Editing a nanobody against Gb from Venturia

The target was Gb, a protein from Venturia, and the sequence used may represent just one domain of it: MSIQEKYDDAYKNAKNLKGGDQQDQLDFYGWAKVASGADFAEAKRPGGFDFQGKYKYGAWEKVVMAGLSKERAQEEYVKRFEELKNKHGLKA

The starting binder was a 113-residue nanobody: DVQLQASGGGSVQAGGSLRLSCVASQNIYQFFSLGWYRQVPGSQRERVALIILGKIIYAGSVEGRFTISRDNAKNSIYLQMNNLKPEDSAVYYCRATSLDDYWGQGTQVTVSS

Residues are numbered sequentially along each chain, not by an antibody scheme. The site on the target was mostly helical, offering aromatic side chains such as Tyr11, Phe28, Phe51 and Tyr55 among polar ones such as Gln22, Gln25, Gln52 and Lys56. The nanobody met it with its three binding loops, CDR1 to CDR3, and part of its framework.

All structures and binding effects described here were predicted by computer and should not be taken as experimental findings. Each trial edited the template, meaning the best binder design up to that point.

Trial 1. The edits were glycine 54 to aspartate in CDR2 and serine 98 to alanine in CDR3. The glycine's backbone had hydrogen-bonded to target Gln22, while the serine had grazed target Gln25 and Lys56. The variant's predicted affinity rose above the template's, and both edits were kept. Asp54 held no lasting contact, but the backbone of Ala98 bonded to target Lys56. That bond may have helped, though neither edit was tested alone.

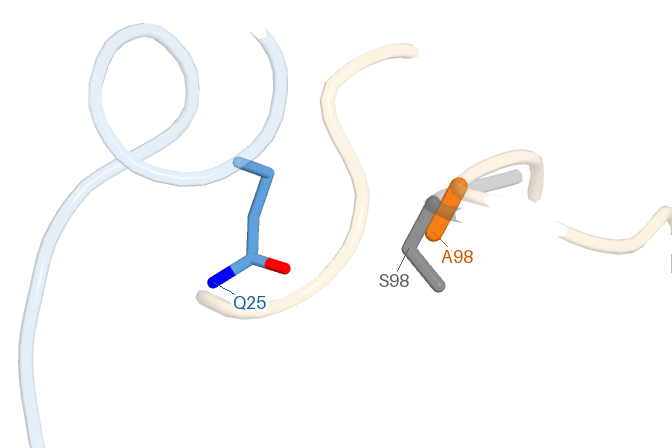
Serine 98 to alanine near target Gln25, with the old side chain gray, the new one orange and the target blue. These views use one predicted model apiece and draw its polar contacts as dashes; some don't hold up in repeat predictions, and the text doesn't count them.

Trial 2. In CDR3, the edits were threonine 97 to aspartate and leucine 99 to glutamine. The threonine had rested against target Gln52; the leucine had touched target Tyr29 and bonded through its backbone to Lys56. In terms of predicted binding, the pair was a large improvement, and this variant became the template. Asp97 stayed against target Gln52. Gln99 settled among target Tyr11, Phe28, Tyr29 and Tyr77, hydrogen-bonding to Tyr77 and, through its backbone, to Gln25. An amide plausibly suited this aromatic pocket with its tyrosine hydroxyl, although Asp97 may have contributed too.

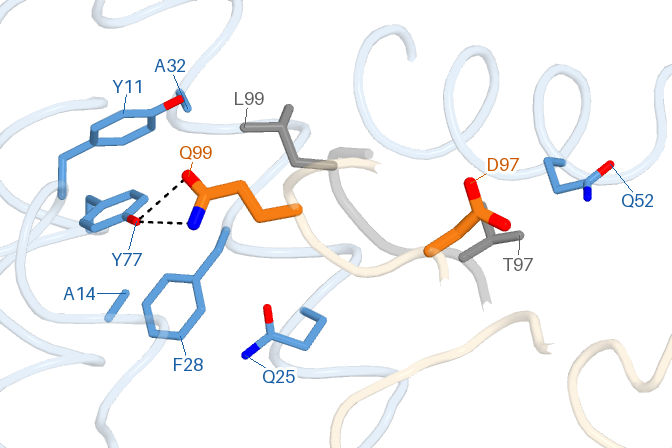
Leucine 99 to glutamine and threonine 97 to aspartate, with target Tyr11, Phe28, Gln52 and Tyr77.

Trial 3. Isoleucine 57 to tyrosine, in CDR2, was paired with glutamine 99 to valine. The isoleucine had leaned on target Phe51, and the glutamine had occupied the aromatic pocket. Modelled with the target, the variant seemed a much weaker binder and was dropped. Tyr57 added a hydrogen bond to target Tyr55, but Val99 reached only target Tyr11 and Tyr29, and binder Asp101 lost its salt bridge to target Lys56. Valine was probably too short and nonpolar to replace glutamine.

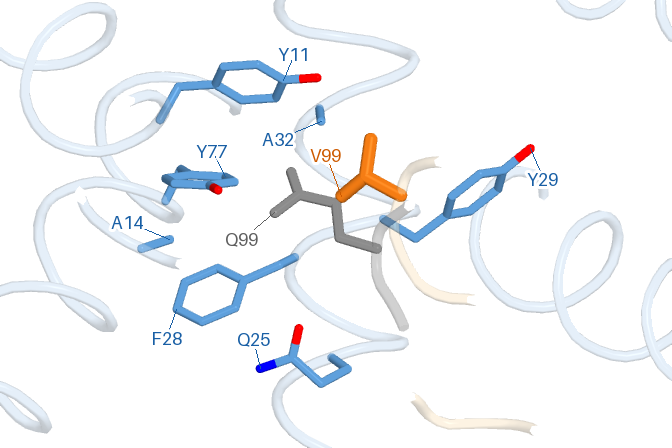
Glutamine 99 to valine among target Tyr11, Phe28, Tyr29 and Tyr77.

Trial 4. Phenylalanine 32 to leucine replaced a CDR1 ring nestled among target Gln22, Leu26, Gln52, Tyr55 and Lys56. With this edit, affinity was predicted to fall sharply, so the template stood. Leu32 kept target Leu26 and Lys56 and made a backbone bond to Gln22, but lost Gln52 and Tyr55. The smaller side chain apparently could not span the same surface.

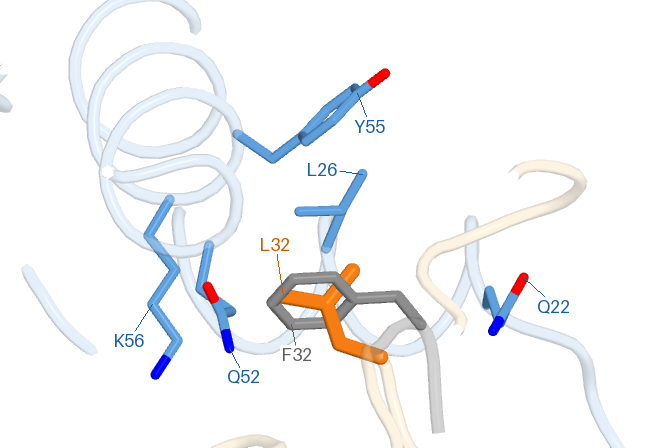
Phenylalanine 32 to leucine among target Gln22, Leu26, Gln52, Tyr55 and Lys56.

Trial 5. Alanine 98 to glycine removed a methyl group lying against target Gln25, and glutamine 99 to phenylalanine replaced the partner of target Tyr77. The variant's predicted affinity sank far below the template's, and it was set aside. Gly98 made only faint contact, while Phe99 touched target Ala14 and Phe28 without the glutamine's hydrogen bonds. The pocket seemed to need more than hydrophobic bulk, and glycine may also have loosened the loop.

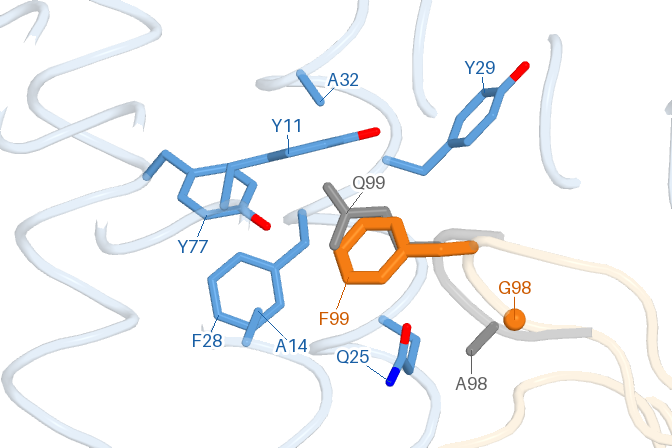
Glutamine 99 to phenylalanine and alanine 98 to glycine, with target Ala14, Gln25, Phe28 and Tyr77.

Trial 6. Serine 33 to threonine, in CDR1, came with isoleucine 57 to leucine. The serine had hydrogen-bonded to target Gln52, and the isoleucine had touched target Phe51. In terms of predicted binding, this was a large step backward, and neither edit was kept. The binder could not be placed reliably on the target, so no contacts explained the loss.

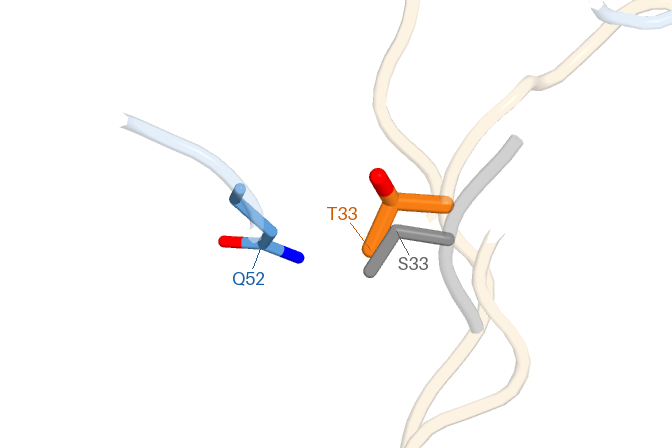
Serine 33 to threonine beside target Gln52.

Trial 7. Phenylalanine 32 to isoleucine and serine 33 to leucine changed neighbours that had both contacted target Gln52. The modelled variant appeared to bind far more weakly and was discarded. Ile32 touched only target Gln25 and Leu26. Leu33 lay against target Gln52, but binder framework residues Tyr37 and Arg47 lost their respective bonds to target Gln52 and the Phe49 backbone. Crowding at position 33 may have compounded the loss of the ring.

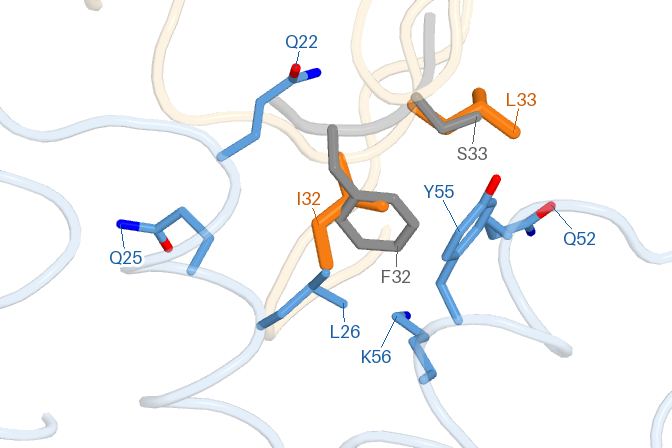
Phenylalanine 32 to isoleucine and serine 33 to leucine, with target Gln25, Leu26, Gln52 and Tyr55.

Trial 8. The edits were isoleucine 52 to phenylalanine, in CDR2, and alanine 98 to threonine. The isoleucine had fitted against target Phe51, Gln52 and Tyr55, and the alanine against target Gln25. With these edits, affinity was expected to drop steeply, and the template was retained. No dependable binding arrangement emerged. Both side chains had grown, but crowding remained only a guess.

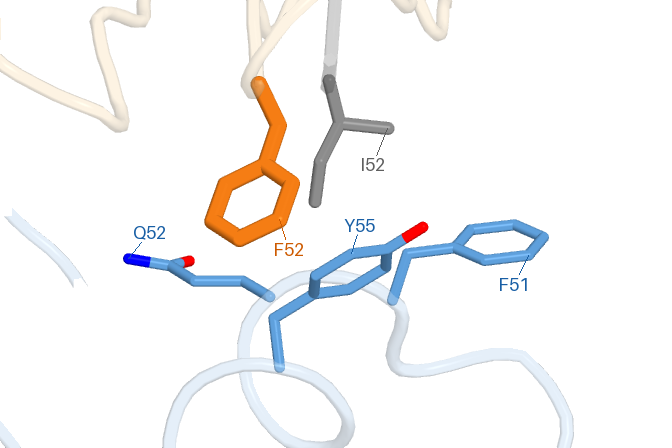
Isoleucine 52 to phenylalanine beside target Phe51, Gln52 and Tyr55.

Trial 9. Phenylalanine 32 to threonine was combined with tyrosine 102 to arginine in CDR3. The phenylalanine had bridged target Leu26 and Tyr55, whereas the tyrosine had only brushed target Lys15. The variant's computed affinity fell far below the template's, and it was dropped. Its position on the target was uncertain, though trial 4 suggested that losing the ring at 32 could have been enough.

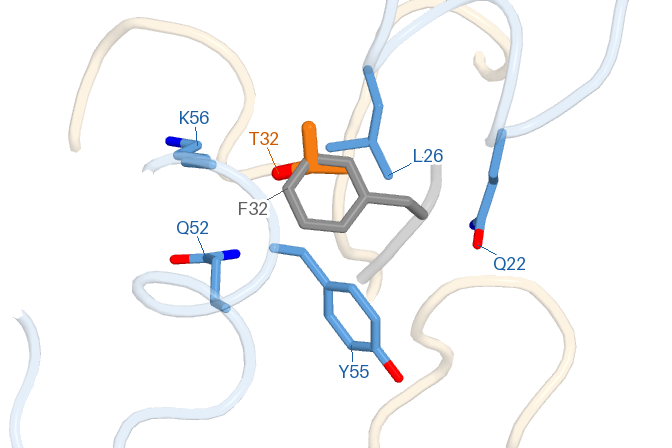
Phenylalanine 32 to threonine among target Gln22, Leu26, Gln52, Tyr55 and Lys56.

Trial 10. The binder's tyrosine 29 to leucine edit replaced a CDR1 side chain that had bonded to the backbone of target Lys18 and rested on Gly20. In terms of predicted binding, it was neither a gain nor a loss, and the template stayed. Leu29 merely skimmed the target, while binder Gln30 gained a bond to the backbone of target Leu17 and contact with Gln-adjacent loop residue Gly19 of the target. Either the tyrosine mattered little or its neighbour compensated.

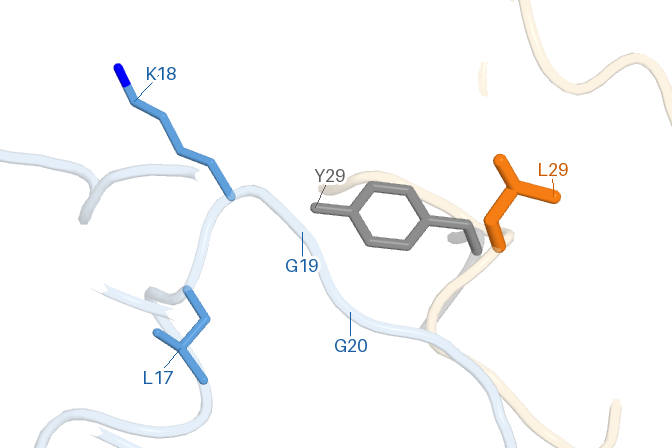
Binder tyrosine 29 to leucine beside target Leu17, Lys18, Gly19 and Gly20.

Trial 11. Serine 33 to histidine accompanied leucine 53 to methionine in CDR2. The serine had bonded to target Gln52, and the leucine had touched target Gln22 and Tyr55. Modelled in the complex, the variant seemed a far weaker binder and was not kept. Met53 added target Leu26. His33 pressed on target Gln52, which lost its bond to binder Tyr37, and binder Arg47 and Leu50 came away from target Phe51. The resemblance to trial 7 pointed toward bulk at position 33.

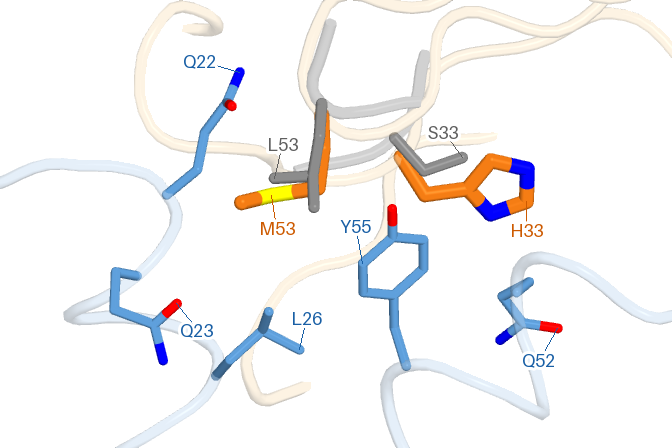
Leucine 53 to methionine and serine 33 to histidine, with target Gln22, Leu26, Gln52 and Tyr55.

Trial 12. The binder's edits were tyrosine 29 to glutamate and isoleucine 57 to tyrosine. The first position had contacted target Lys18 and Gly20, the second target Phe51. With both changed, affinity was predicted to decrease, so the template stood. Glu29 made a backbone-to-backbone bond with target Gln22, Tyr57 remained on target Phe51, and binder Ser25 lost its backbone bond to target Lys91. These mixed changes did not clearly implicate either edit.

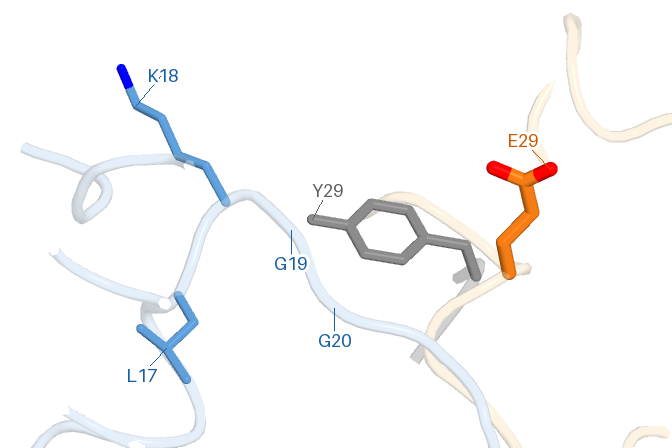
Binder tyrosine 29 to glutamate beside target Leu17, Lys18, Gly19 and Gly20.

Trial 13. Binder tyrosine 29 to glutamate returned with glutamine 99 to isoleucine, replacing the hydrogen-bond partners of target Lys18 and Tyr77. The variant's predicted affinity sank far below the template's, and it was discarded. Glu29 scarcely met the target. Ile99 lay against target Tyr11, Phe28 and Tyr77 but formed no hydrogen bonds, again suggesting that the pocket preferred glutamine's polar tip.

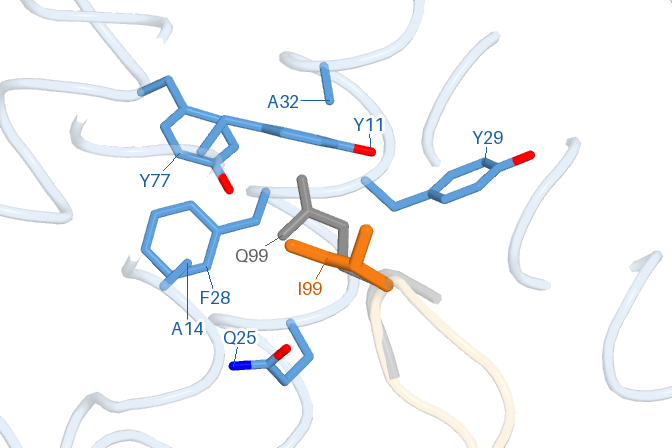
Glutamine 99 to isoleucine among target Tyr11, Phe28, Tyr29 and Tyr77.

Trial 14. Aspartate 97 to tyrosine and alanine 98 to leucine enlarged residues that had rested on target Gln52 and Gln25, respectively. In terms of predicted binding, the pair was a major step backward and was left behind. Tyr97 added target Tyr29 and Lys56, and Leu98 added target Lys15. However, binder Tyr37 lost its bond to target Gln52, and binder Gln99 its backbone bond to target Gln25. The extra bulk probably displaced more useful interactions.

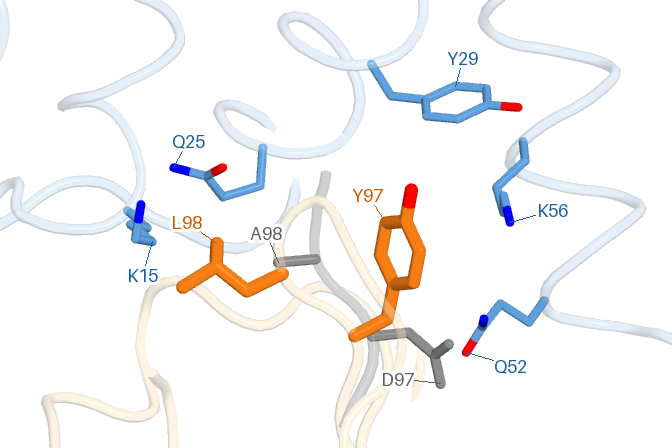
Aspartate 97 to tyrosine and alanine 98 to leucine, with target Lys15, Gln25, Tyr29, Gln52 and Lys56.

Trial 15. Phenylalanine 32 to methionine put a flexible chain where the ring had met target Gln22, Leu26, Gln52, Tyr55 and Lys56. The modelled variant seemed a much weaker binder, and the template was retained. Met32 lay against target Gln25, Leu26 and Lys56 but, like leucine, missed Gln52 and Tyr55. The ring's broad, flat shape therefore seemed to matter beyond its hydrophobicity.

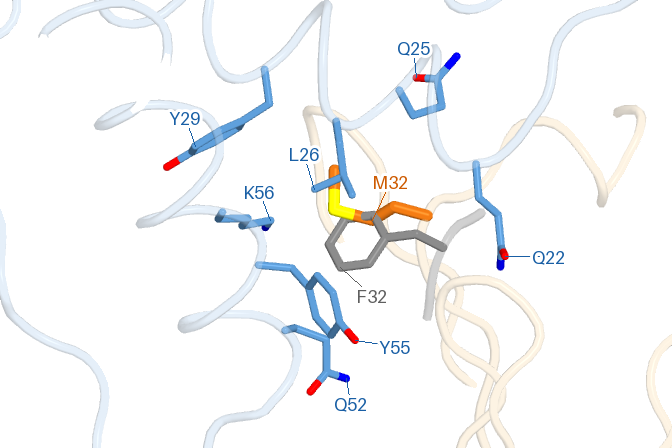
Phenylalanine 32 to methionine among target Gln25, Leu26, Gln52, Tyr55 and Lys56.

Trial 16. Binder tyrosine 29 to leucine was paired with serine 33 to tyrosine. The old residues had bonded to the target's Lys18 backbone and Gln52, respectively. With these edits, affinity was expected to decline greatly, and neither was kept. Leu29 made little contact. Tyr33 lay on target Gln52, while binder Tyr37 lost its bond there and binder Leu50 left target Phe51 and Gln52. Since Leu29 alone had been neutral, bulky Tyr33 was the likelier cause.

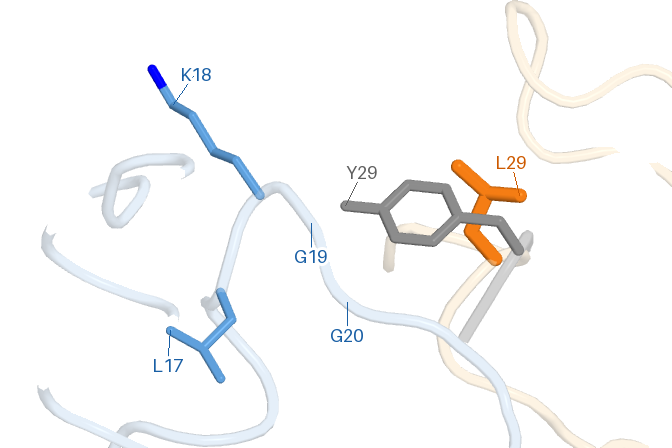
Binder tyrosine 29 to leucine near target Leu17 through Gly20.

Trial 17. Leucine 50 to serine, in the framework, came with aspartate 97 to valine. Both old residues had touched target Gln52, and the leucine also Phe51. The variant's computed affinity dropped far below the template's, and it was set aside. No trustworthy arrangement of the complex was found, leaving the cause unresolved.

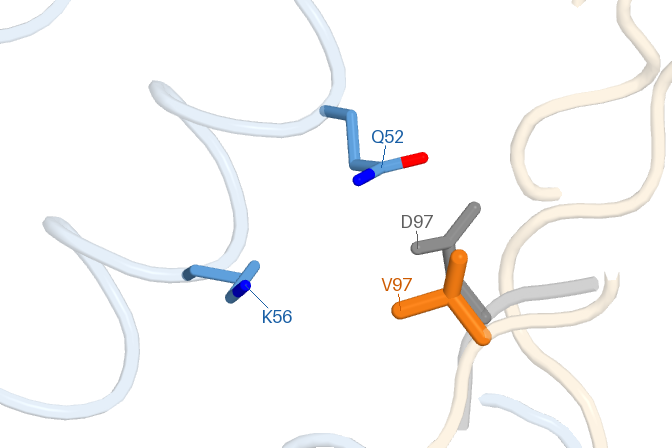
Aspartate 97 to valine beside target Gln52 and Lys56.

Trial 18. Leucine 53 to phenylalanine changed the CDR2 residue lying against target Gln22 and Tyr55. In terms of predicted binding, it was an improvement and entered the template. Phe53 kept those partners and added target Leu26. Leucine and methionine had also reached Leu26 in less favored variants, so the benefit may have come from how fully the ring covered this patch.

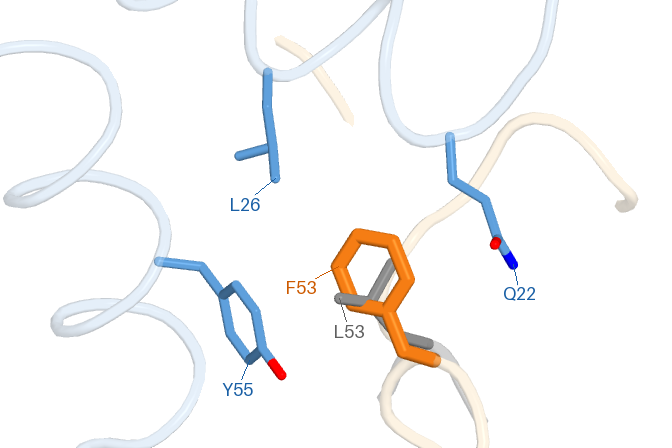
Leucine 53 to phenylalanine beside target Gln22, Leu26 and Tyr55.

Trial 19. Binder tyrosine 29 to glutamate was combined with serine 33 to alanine. In this template the tyrosine had only grazed target Gln22, while the serine had touched and hydrogen-bonded to target Gln52. Modelled with the target, the variant seemed a stronger binder, and both edits were kept. Glu29 remained peripheral, Ala33 rested on target Gln52 without the bond, and binder Ala98 gained a backbone bond to target Lys56. Small size at 33 apparently mattered more than a hydroxyl, although the gain could not be assigned to either edit.

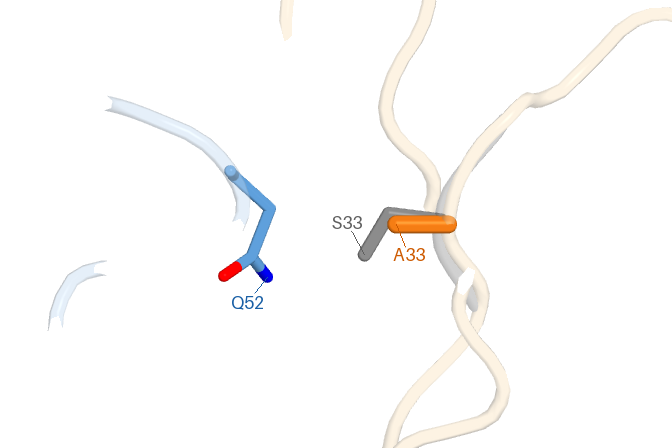
Serine 33 to alanine beside target Gln52.

The variant from trial 19 was the best overall. It differed from the start in carrying Glu29, Ala33, Phe53, Asp54, Asp97, Ala98 and Gln99, and was predicted to bind far better, with a confidently modelled interface. Its sequence was: DVQLQASGGGSVQAGGSLRLSCVASQNIEQFFALGWYRQVPGSQRERVALIIFDKIIYAGSVEGRFTISRDNAKNSIYLQMNNLKPEDSAVYYCRADAQDDYWGQGTQVTVSS

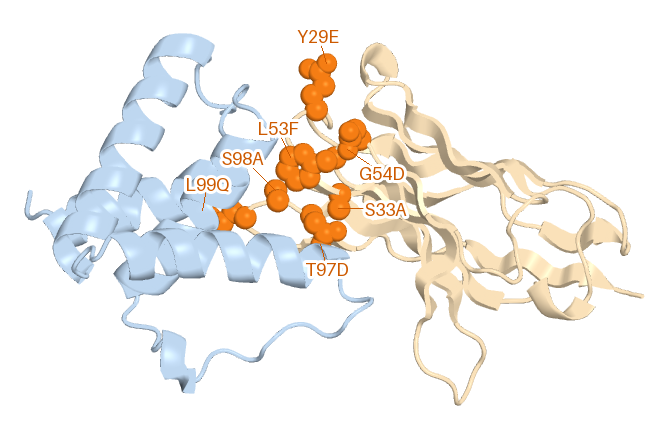
The whole final complex, with the target pale blue, the binder pale orange and side chains that differ from the start as orange spheres.

The predictions favored a binder with phenylalanines at 32 and 53, covering the target surface around Gln22, Leu26 and Tyr55. Single edits supported both choices. At binder position 99 they favored glutamine, which entered the aromatic pocket and hydrogen-bonded to target Tyr77, though that evidence came from paired edits.

Target Gln52 was surrounded by binder Ala33, Tyr37, Leu50, Ile52 and Asp97, with the tyrosine and aspartate supplying hydrogen bonds. The binder's aliphatic Leu50, Ile52 and Ile57 joined Arg47 against target Phe51, and binder Asp101 paired with target Lys56. Small side chains were favored at binder positions 33 (alanine or serine) and 98 (alanine), whereas position 29 seemed tolerant.

The predictions argued against removing the ring at 32, putting a hydrophobic residue at 99, or adding bulk at 33 or at 97 and 98 together. New contacts did not make up for the loss whenever they came at the expense of the bond between binder Tyr37 and target Gln52.